A tyrosine on a helix of the Ylxp-like protein from Clostridium was the landmark of this site, touched by both CDR1 and CDR2 of the starting nanobody. Beside the helix ran a strand of mixed acidic and hydrophobic residues.

Target sequence: MIIGTAEIVIRISWANSLKEKRMVSRSILAKIKNKFNISVAEIENMDEHKKLTIGLCCVSNSTNKSNEIINEVINFIYDNTEGEVIDVFTEIL

Starting nanobody: EVQLVESGGGLVQAGESLRLSCAASGSISGALLLGWYRQPPGKQREGVAAIDKKDRIFYAESVKGRFAISKANAKNTVYLQMNSLRPEDTAVYYCKVLLNGRDYWGQGTQVTVSS

Predicted starting complex, target first:
């Protein structure tokens, strides 16, 4: 069993409140859940309105498949959010 | 597999400049994120600068206006120009490339800024 993980840090420079951040967070998380069969959630920086940290994991039988899924999710985020992906950390468990 | 090798670190005095290079063993043109990170003595690694797949550039607040990240895809190289260096910029500097859903890291290069 191979577990692929990613932590994705998104800056929302225009957000001036936690309400605006939560609107962005709910939108991108819903889109990811609708498109991909993975576990995904906001995991850190809950009290920062200009920074959204998304964690995800996927289960597969190969590291190549895990890397492909992570790559597709990151590209999807780039195409489906107005926020800026400023950092990503990946790990295969 | 991509290997990254940083170079250009050293000992300099406050106010001086250094240019770091990160040479990749393969193409970086498809990278989703290219970045420089640093680990100050006794502290956690922190992000310094990044270029994303849309060529947007991001800097940590502590280095804005002093550091400039760039890339040369034809040379598979990422650069960090560091101007007006301060003692607090002392750290091991690491290059990272996110390619094909995977992080690749360099070994690090030491930068030491004396007052």

All structures and effects on binding were computed with a model, and none was measured. Numbering is sequential along each chain and follows no antibody scheme.

At the outset, that tyrosine, target Tyr78, met the binder's Leu32, Asp52, Lys53 and Lys54. The binder's Leu33, Tyr37, Arg56, Phe58 and several CDR3 residues lay along the target strand from Glu84 to Thr90. Each step made one edit to the template, meaning the best design up to that point.

## Step 1: L32F

The CDR1 edit L32F gave a large predicted loss. Binder Leu32 had rested against target Asn71 and Ile74, with its backbone hydrogen-bonded to Tyr78. The variant could not be placed reliably on the target, so a poor fit of the larger ring against the helix was only an inference.

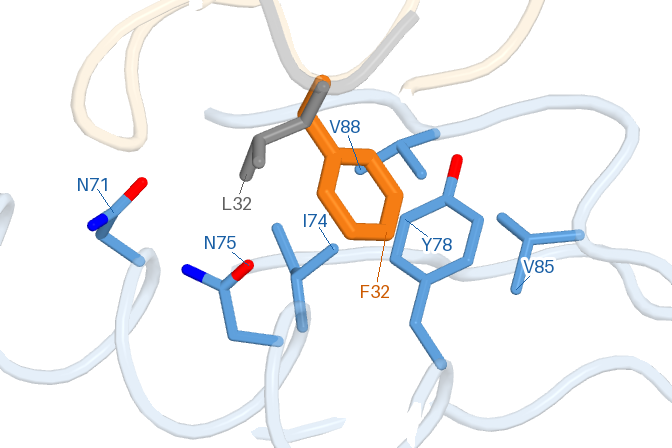
L32F overlaid on the template's pose near target Asn71, Ile74 and Tyr78, with the old side chain gray, the new one orange and target residues blue. In every panel, a dashed line is a polar contact in that particular model; only those that persist from model to model count as bonds in the text.

## Step 2: R102F

Predicted affinity fell sharply with R102F in CDR3. Binder Arg102 had only grazed target Asn67 and Thr90, yet the phenylalanine variant had no dependable binding mode. An aromatic ring may have suited those polar neighbors poorly, but such light contacts did not explain so large a loss.

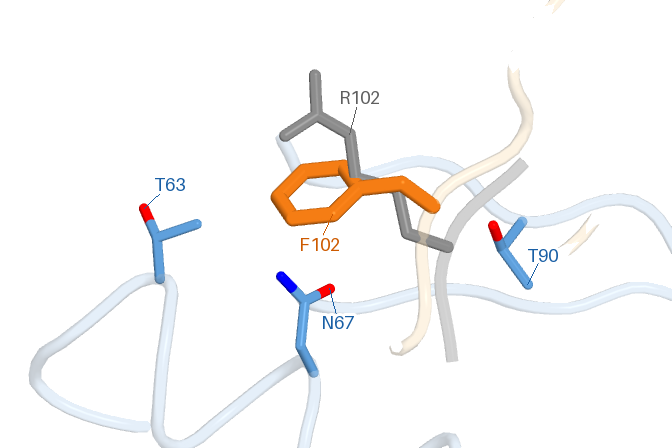
R102F beside target Thr63, Asn67 and Thr90.

## Step 3: K53R

K53R, in CDR2, was computed to be favorable and entered the template. Binder Lys53 had hydrogen-bonded to target Asn75 and leaned on Tyr78. Arginine kept both contacts and added a salt bridge to Asp79, probably because its longer reach and broad guanidinium group could serve the amide and the acid together.

Other contacts shifted too. Binder Asp52 gained a hydrogen bond to target Tyr78, and the backbone of binder Gly101 gained one to target Thr90. Binder Leu32 left target Asn71 and Ile74, and traded its backbone bond to Tyr78 for packing against that residue.

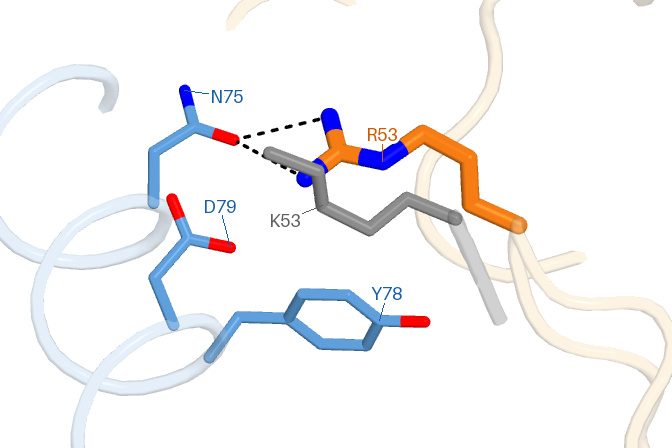
K53R with target Asn75, Tyr78 and Asp79.

## Step 4: L32F

On the Arg53 template, L32F was predicted to be severely damaging. Binder Leu32 now sat against target Asn75 and Tyr78, but the altered surroundings evidently made phenylalanine no more welcome, and no credible complex emerged.

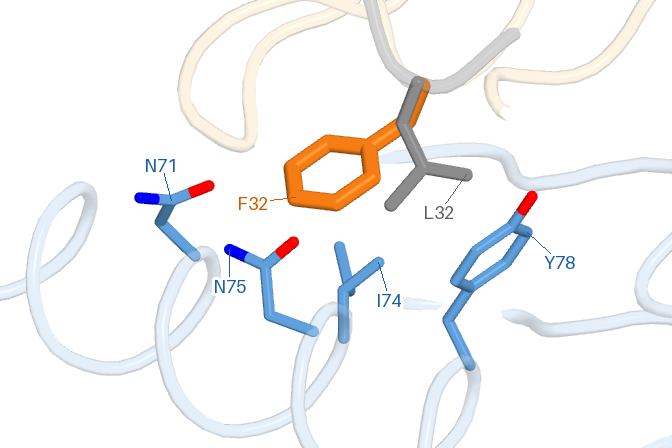
L32F overlaid on the template's pose, among target Asn71, Ile74, Asn75 and Tyr78.

## Step 5: R56K

The CDR2 edit R56K brought a large predicted loss. Binder Arg56 only brushed target Tyr78 and Glu84 in this template, and the lysine variant's position on the target was uncertain. The contacts offered no explanation, although keeping the positive charge was apparently not enough.

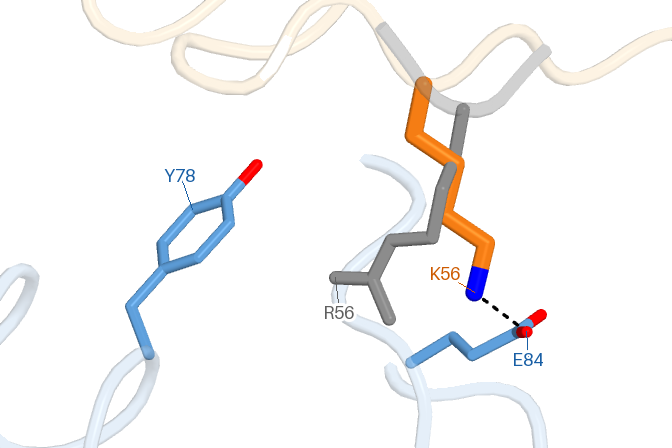
R56K near target Tyr78 and Glu84.

## Step 6: D52L

With D52L in CDR2, predicted affinity rose greatly, and the edit was carried forward alongside Arg53. Binder Asp52 had touched target Tyr78 and hydrogen-bonded to it. Leucine gave up that bond but packed across Tyr78, Val85 and Ile86, spanning helix and strand. The likely reason for the gain was that a nonpolar side chain could cover this hydrophobic patch without the cost of stripping water from a carboxylate.

Nearby, binder Leu32 recovered its contact with target Ile74 and its backbone bond to Tyr78, while binder Arg53 added a hydrogen bond to the backbone of target Asn75. Packing was lost between binder Lys54 and target Tyr78, and between binder Phe58 and target Glu84.

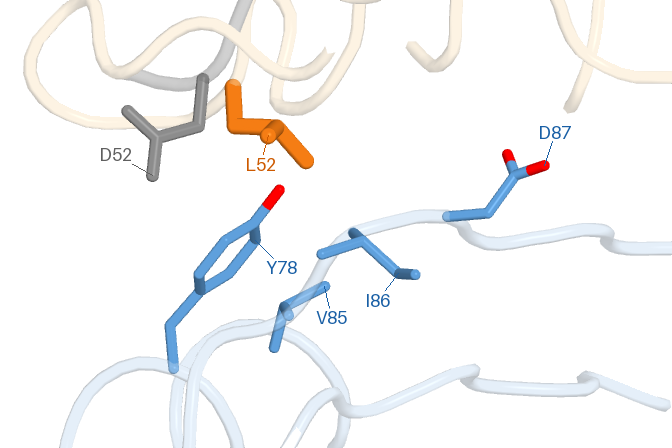
D52L among target Tyr78, Val85, Ile86 and Asp87.

## Step 7: L32F

Made with Leu52 in place, L32F was computed to be strongly unfavorable. Binder Leu32 had been nestled against target Ile74, Asn75 and Tyr78, with its backbone bonded to the tyrosine. The variant's pose was too doubtful to show what the ring did instead.

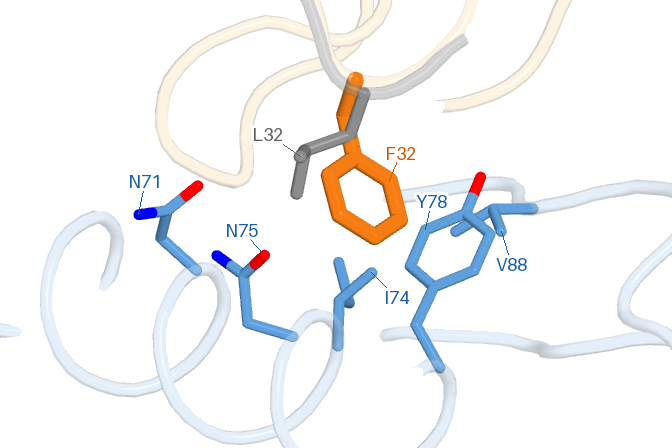
L32F overlaid on the template's pose, with target Ile74, Asn75, Tyr78 and Val88.

## Step 8: L32P

Predicted affinity dropped steeply with L32P, and no trustworthy complex was obtained. Proline lacks a backbone NH and restricts loop geometry. It may therefore have disturbed the backbone bond to target Tyr78, as well as removing leucine's packing against Ile74, Asn75 and Tyr78.

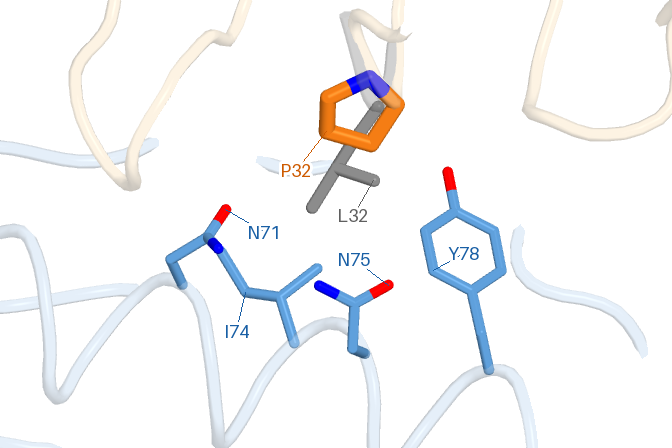
L32P overlaid on the template's pose, beside target Asn71, Ile74, Asn75 and Tyr78.

## Step 9: L33P

One position along CDR1, L33P was predicted to be highly damaging. Binder Leu33 had lain against target Asp87 and Val88 on the strand. Without a reliable placement for the variant, lost packing could not be told apart from a distorted loop.

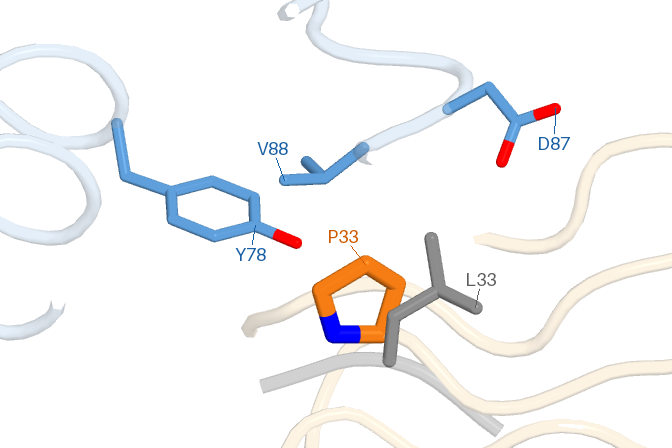
L33P overlaid on the template's pose, near target Tyr78, Asp87 and Val88.

## Step 10: L33G

L33G produced a large predicted loss. Where binder Leu33 had covered target Asp87 and Val88, glycine made no lasting contact, and binder Arg53 also lost its bond to the backbone of target Asn75. Together with the proline result, this suggested that the leucine side chain itself mattered, although both replacements could also have altered the backbone.

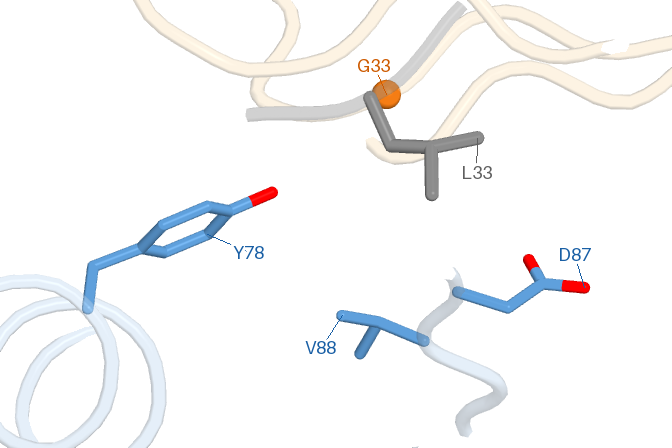
L33G with target Tyr78, Asp87 and Val88.

## Step 11: F58L

F58L, in CDR2, was computed to be very unfavorable. The ring of binder Phe58 had rested on target Ile86, and the leucine variant found no convincing pose. Hydrophobicity alone seemed insufficient here, perhaps because the position needed a ring's reach or flat face.

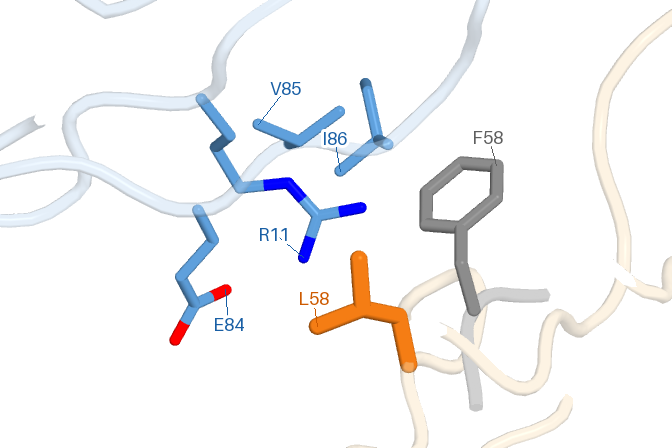
F58L near target Arg11, Glu84, Val85 and Ile86.

## Step 12: F58Y

F58Y gave a predicted gain and joined Leu52 and Arg53 in the template. Binder Tyr58 lay against target Ile86 as phenylalanine had, consistent with a preference for an aromatic ring. The hydroxyl made no new hydrogen bond to the target, so the contacts left the improvement unexplained.

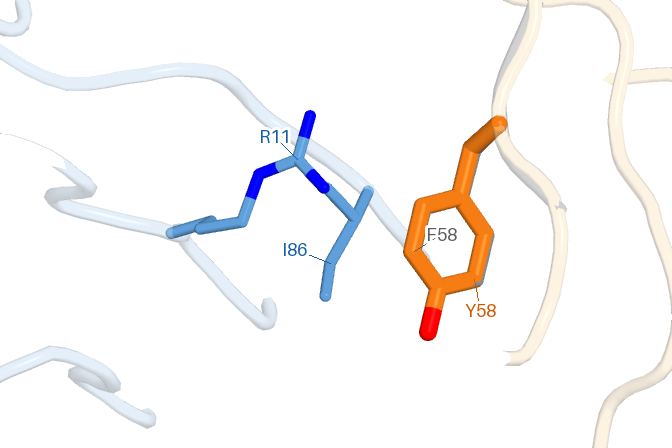
F58Y beside target Arg11 and Ile86.

## Step 13: R56Y

Predicted affinity fell with R56Y. In this template, binder Arg56 lay along target Glu84 and hydrogen-bonded to the backbone of Val85. Tyrosine kept the packing and formed hydrogen bonds to target Arg11 and Glu84, but lost the backbone bond. The new bonds apparently did not repay that loss, or the removal of a positive charge beside an acidic residue.

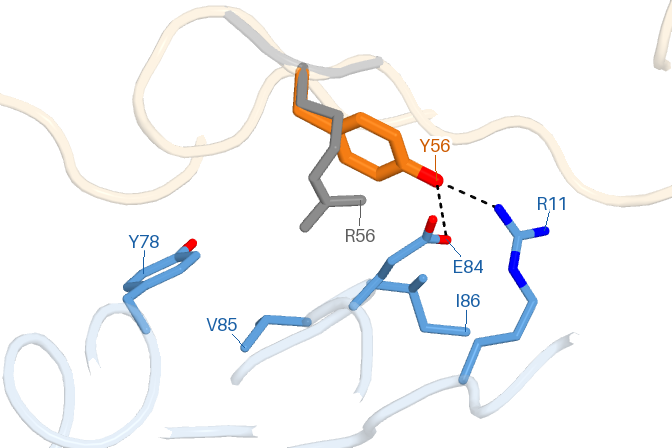
R56Y among target Arg11, Glu84 and Val85.

## Step 14: L52D

The reversion L52D was predicted to be severely damaging. It removed the leucine that spanned target Tyr78, Val85 and Ile86, and the complex could no longer be modelled with confidence. This supported the inference from step 6 that the patch preferred a hydrophobic partner to a charged one.

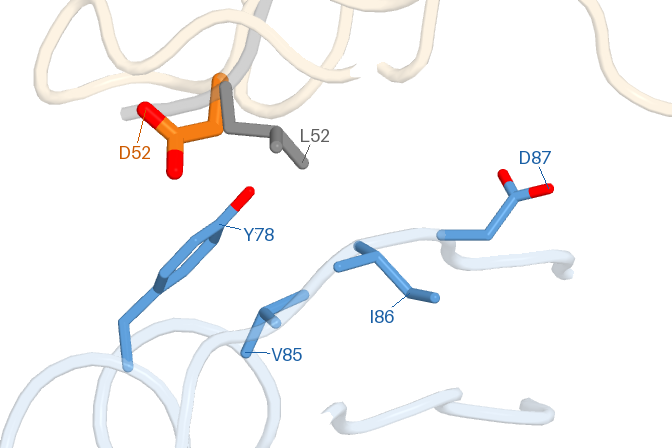
L52D overlaid on the template's pose, with target Tyr78, Val85, Ile86 and Asp87.

## Step 15: L32F

On the Tyr58 template, L32F gave a large predicted loss, this time with an interpretable pose. Binder Phe32 kept leucine's packing against target Ile74 and Asn75 and extended it to Tyr78 and Val88, but the backbone bond to Tyr78 disappeared. Binder Leu33 also lost touch with target Val88, and binder Arg53 lost its bond to the backbone of target Asn75. The ring seemed to make room for itself at its neighbors' expense, which could also account for the earlier L32F results.

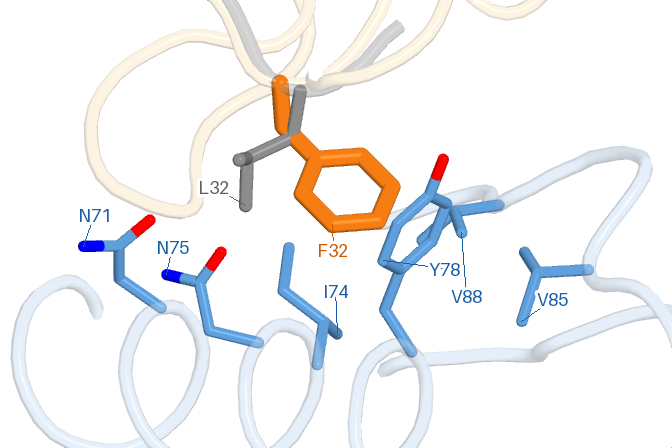
L32F among target Ile74, Asn75, Tyr78 and Val88.

## Step 16: R56P

R56P lowered predicted affinity sharply, and the template was kept. The variant had no well-defined pose. Proline could not offer arginine's hydrogen bond to the backbone of target Val85, probably could not match its packing along Glu84, and may have bent CDR2 as well.

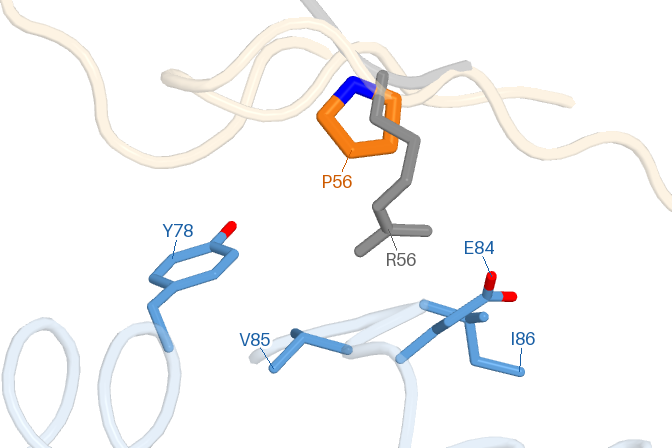
R56P overlaid on the template's pose, near target Tyr78, Glu84, Val85 and Ile86.

## The final design and its target

The best design carried D52L/K53R/F58Y, all in CDR2. Its interface was modelled with confidence, and its predicted affinity was far above that of the starting nanobody.

Final sequence: EVQLVESGGGLVQAGESLRLSCAASGSISGALLLGWYRQPPGKQREGVAAILRKDRIYYAESVKGRFAISKANAKNTVYLQMNSLRPEDTAVYYCKVLLNGRDYWGQGTQVTVSS

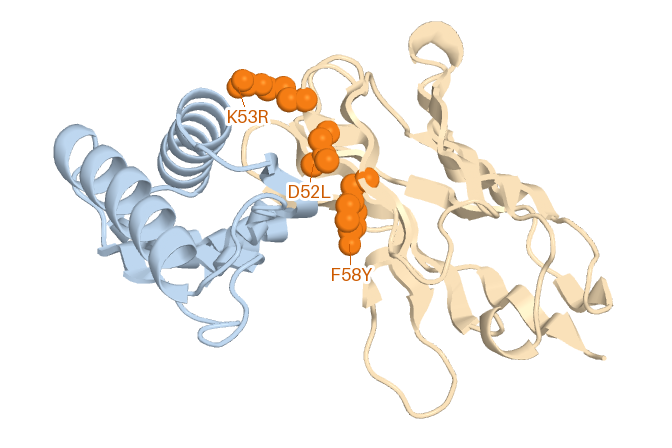
The whole final complex, with the target pale blue, the binder pale orange and the side chains changed by D52L/K53R/F58Y as orange spheres.

The predictions favored a binder that gripped the helix around target Tyr78 and the adjacent strand together. The largest gain came from leucine at binder position 52, covering target Tyr78, Val85 and Ile86. Position 53 did best with arginine, reaching target Asn75 and Asp79, and position 58 with an aromatic ring, preferably tyrosine, on target Ile86. Leucine remained the preferred side chain at binder positions 32 and 33, as did arginine at 56 and 102.

Other contacts were present in both the first and final designs but were never tested by an edit. Binder Tyr37 and Lys96 engaged target Asp87 through a hydrogen bond and a salt bridge, respectively. Binder Leu98 lay on target Val88, and binder Gly101 and Asp103 hydrogen-bonded to target Asn71 and Thr90.

The predictions argued against aspartate at binder position 52, a bulky ring at 32, glycine at 33, leucine at 58, phenylalanine at 102, lysine or tyrosine at 56, and proline at 32, 33 or 56. Added contacts were favored at 52 and 53, but at 32 and 56 they did not make up for the interactions they displaced.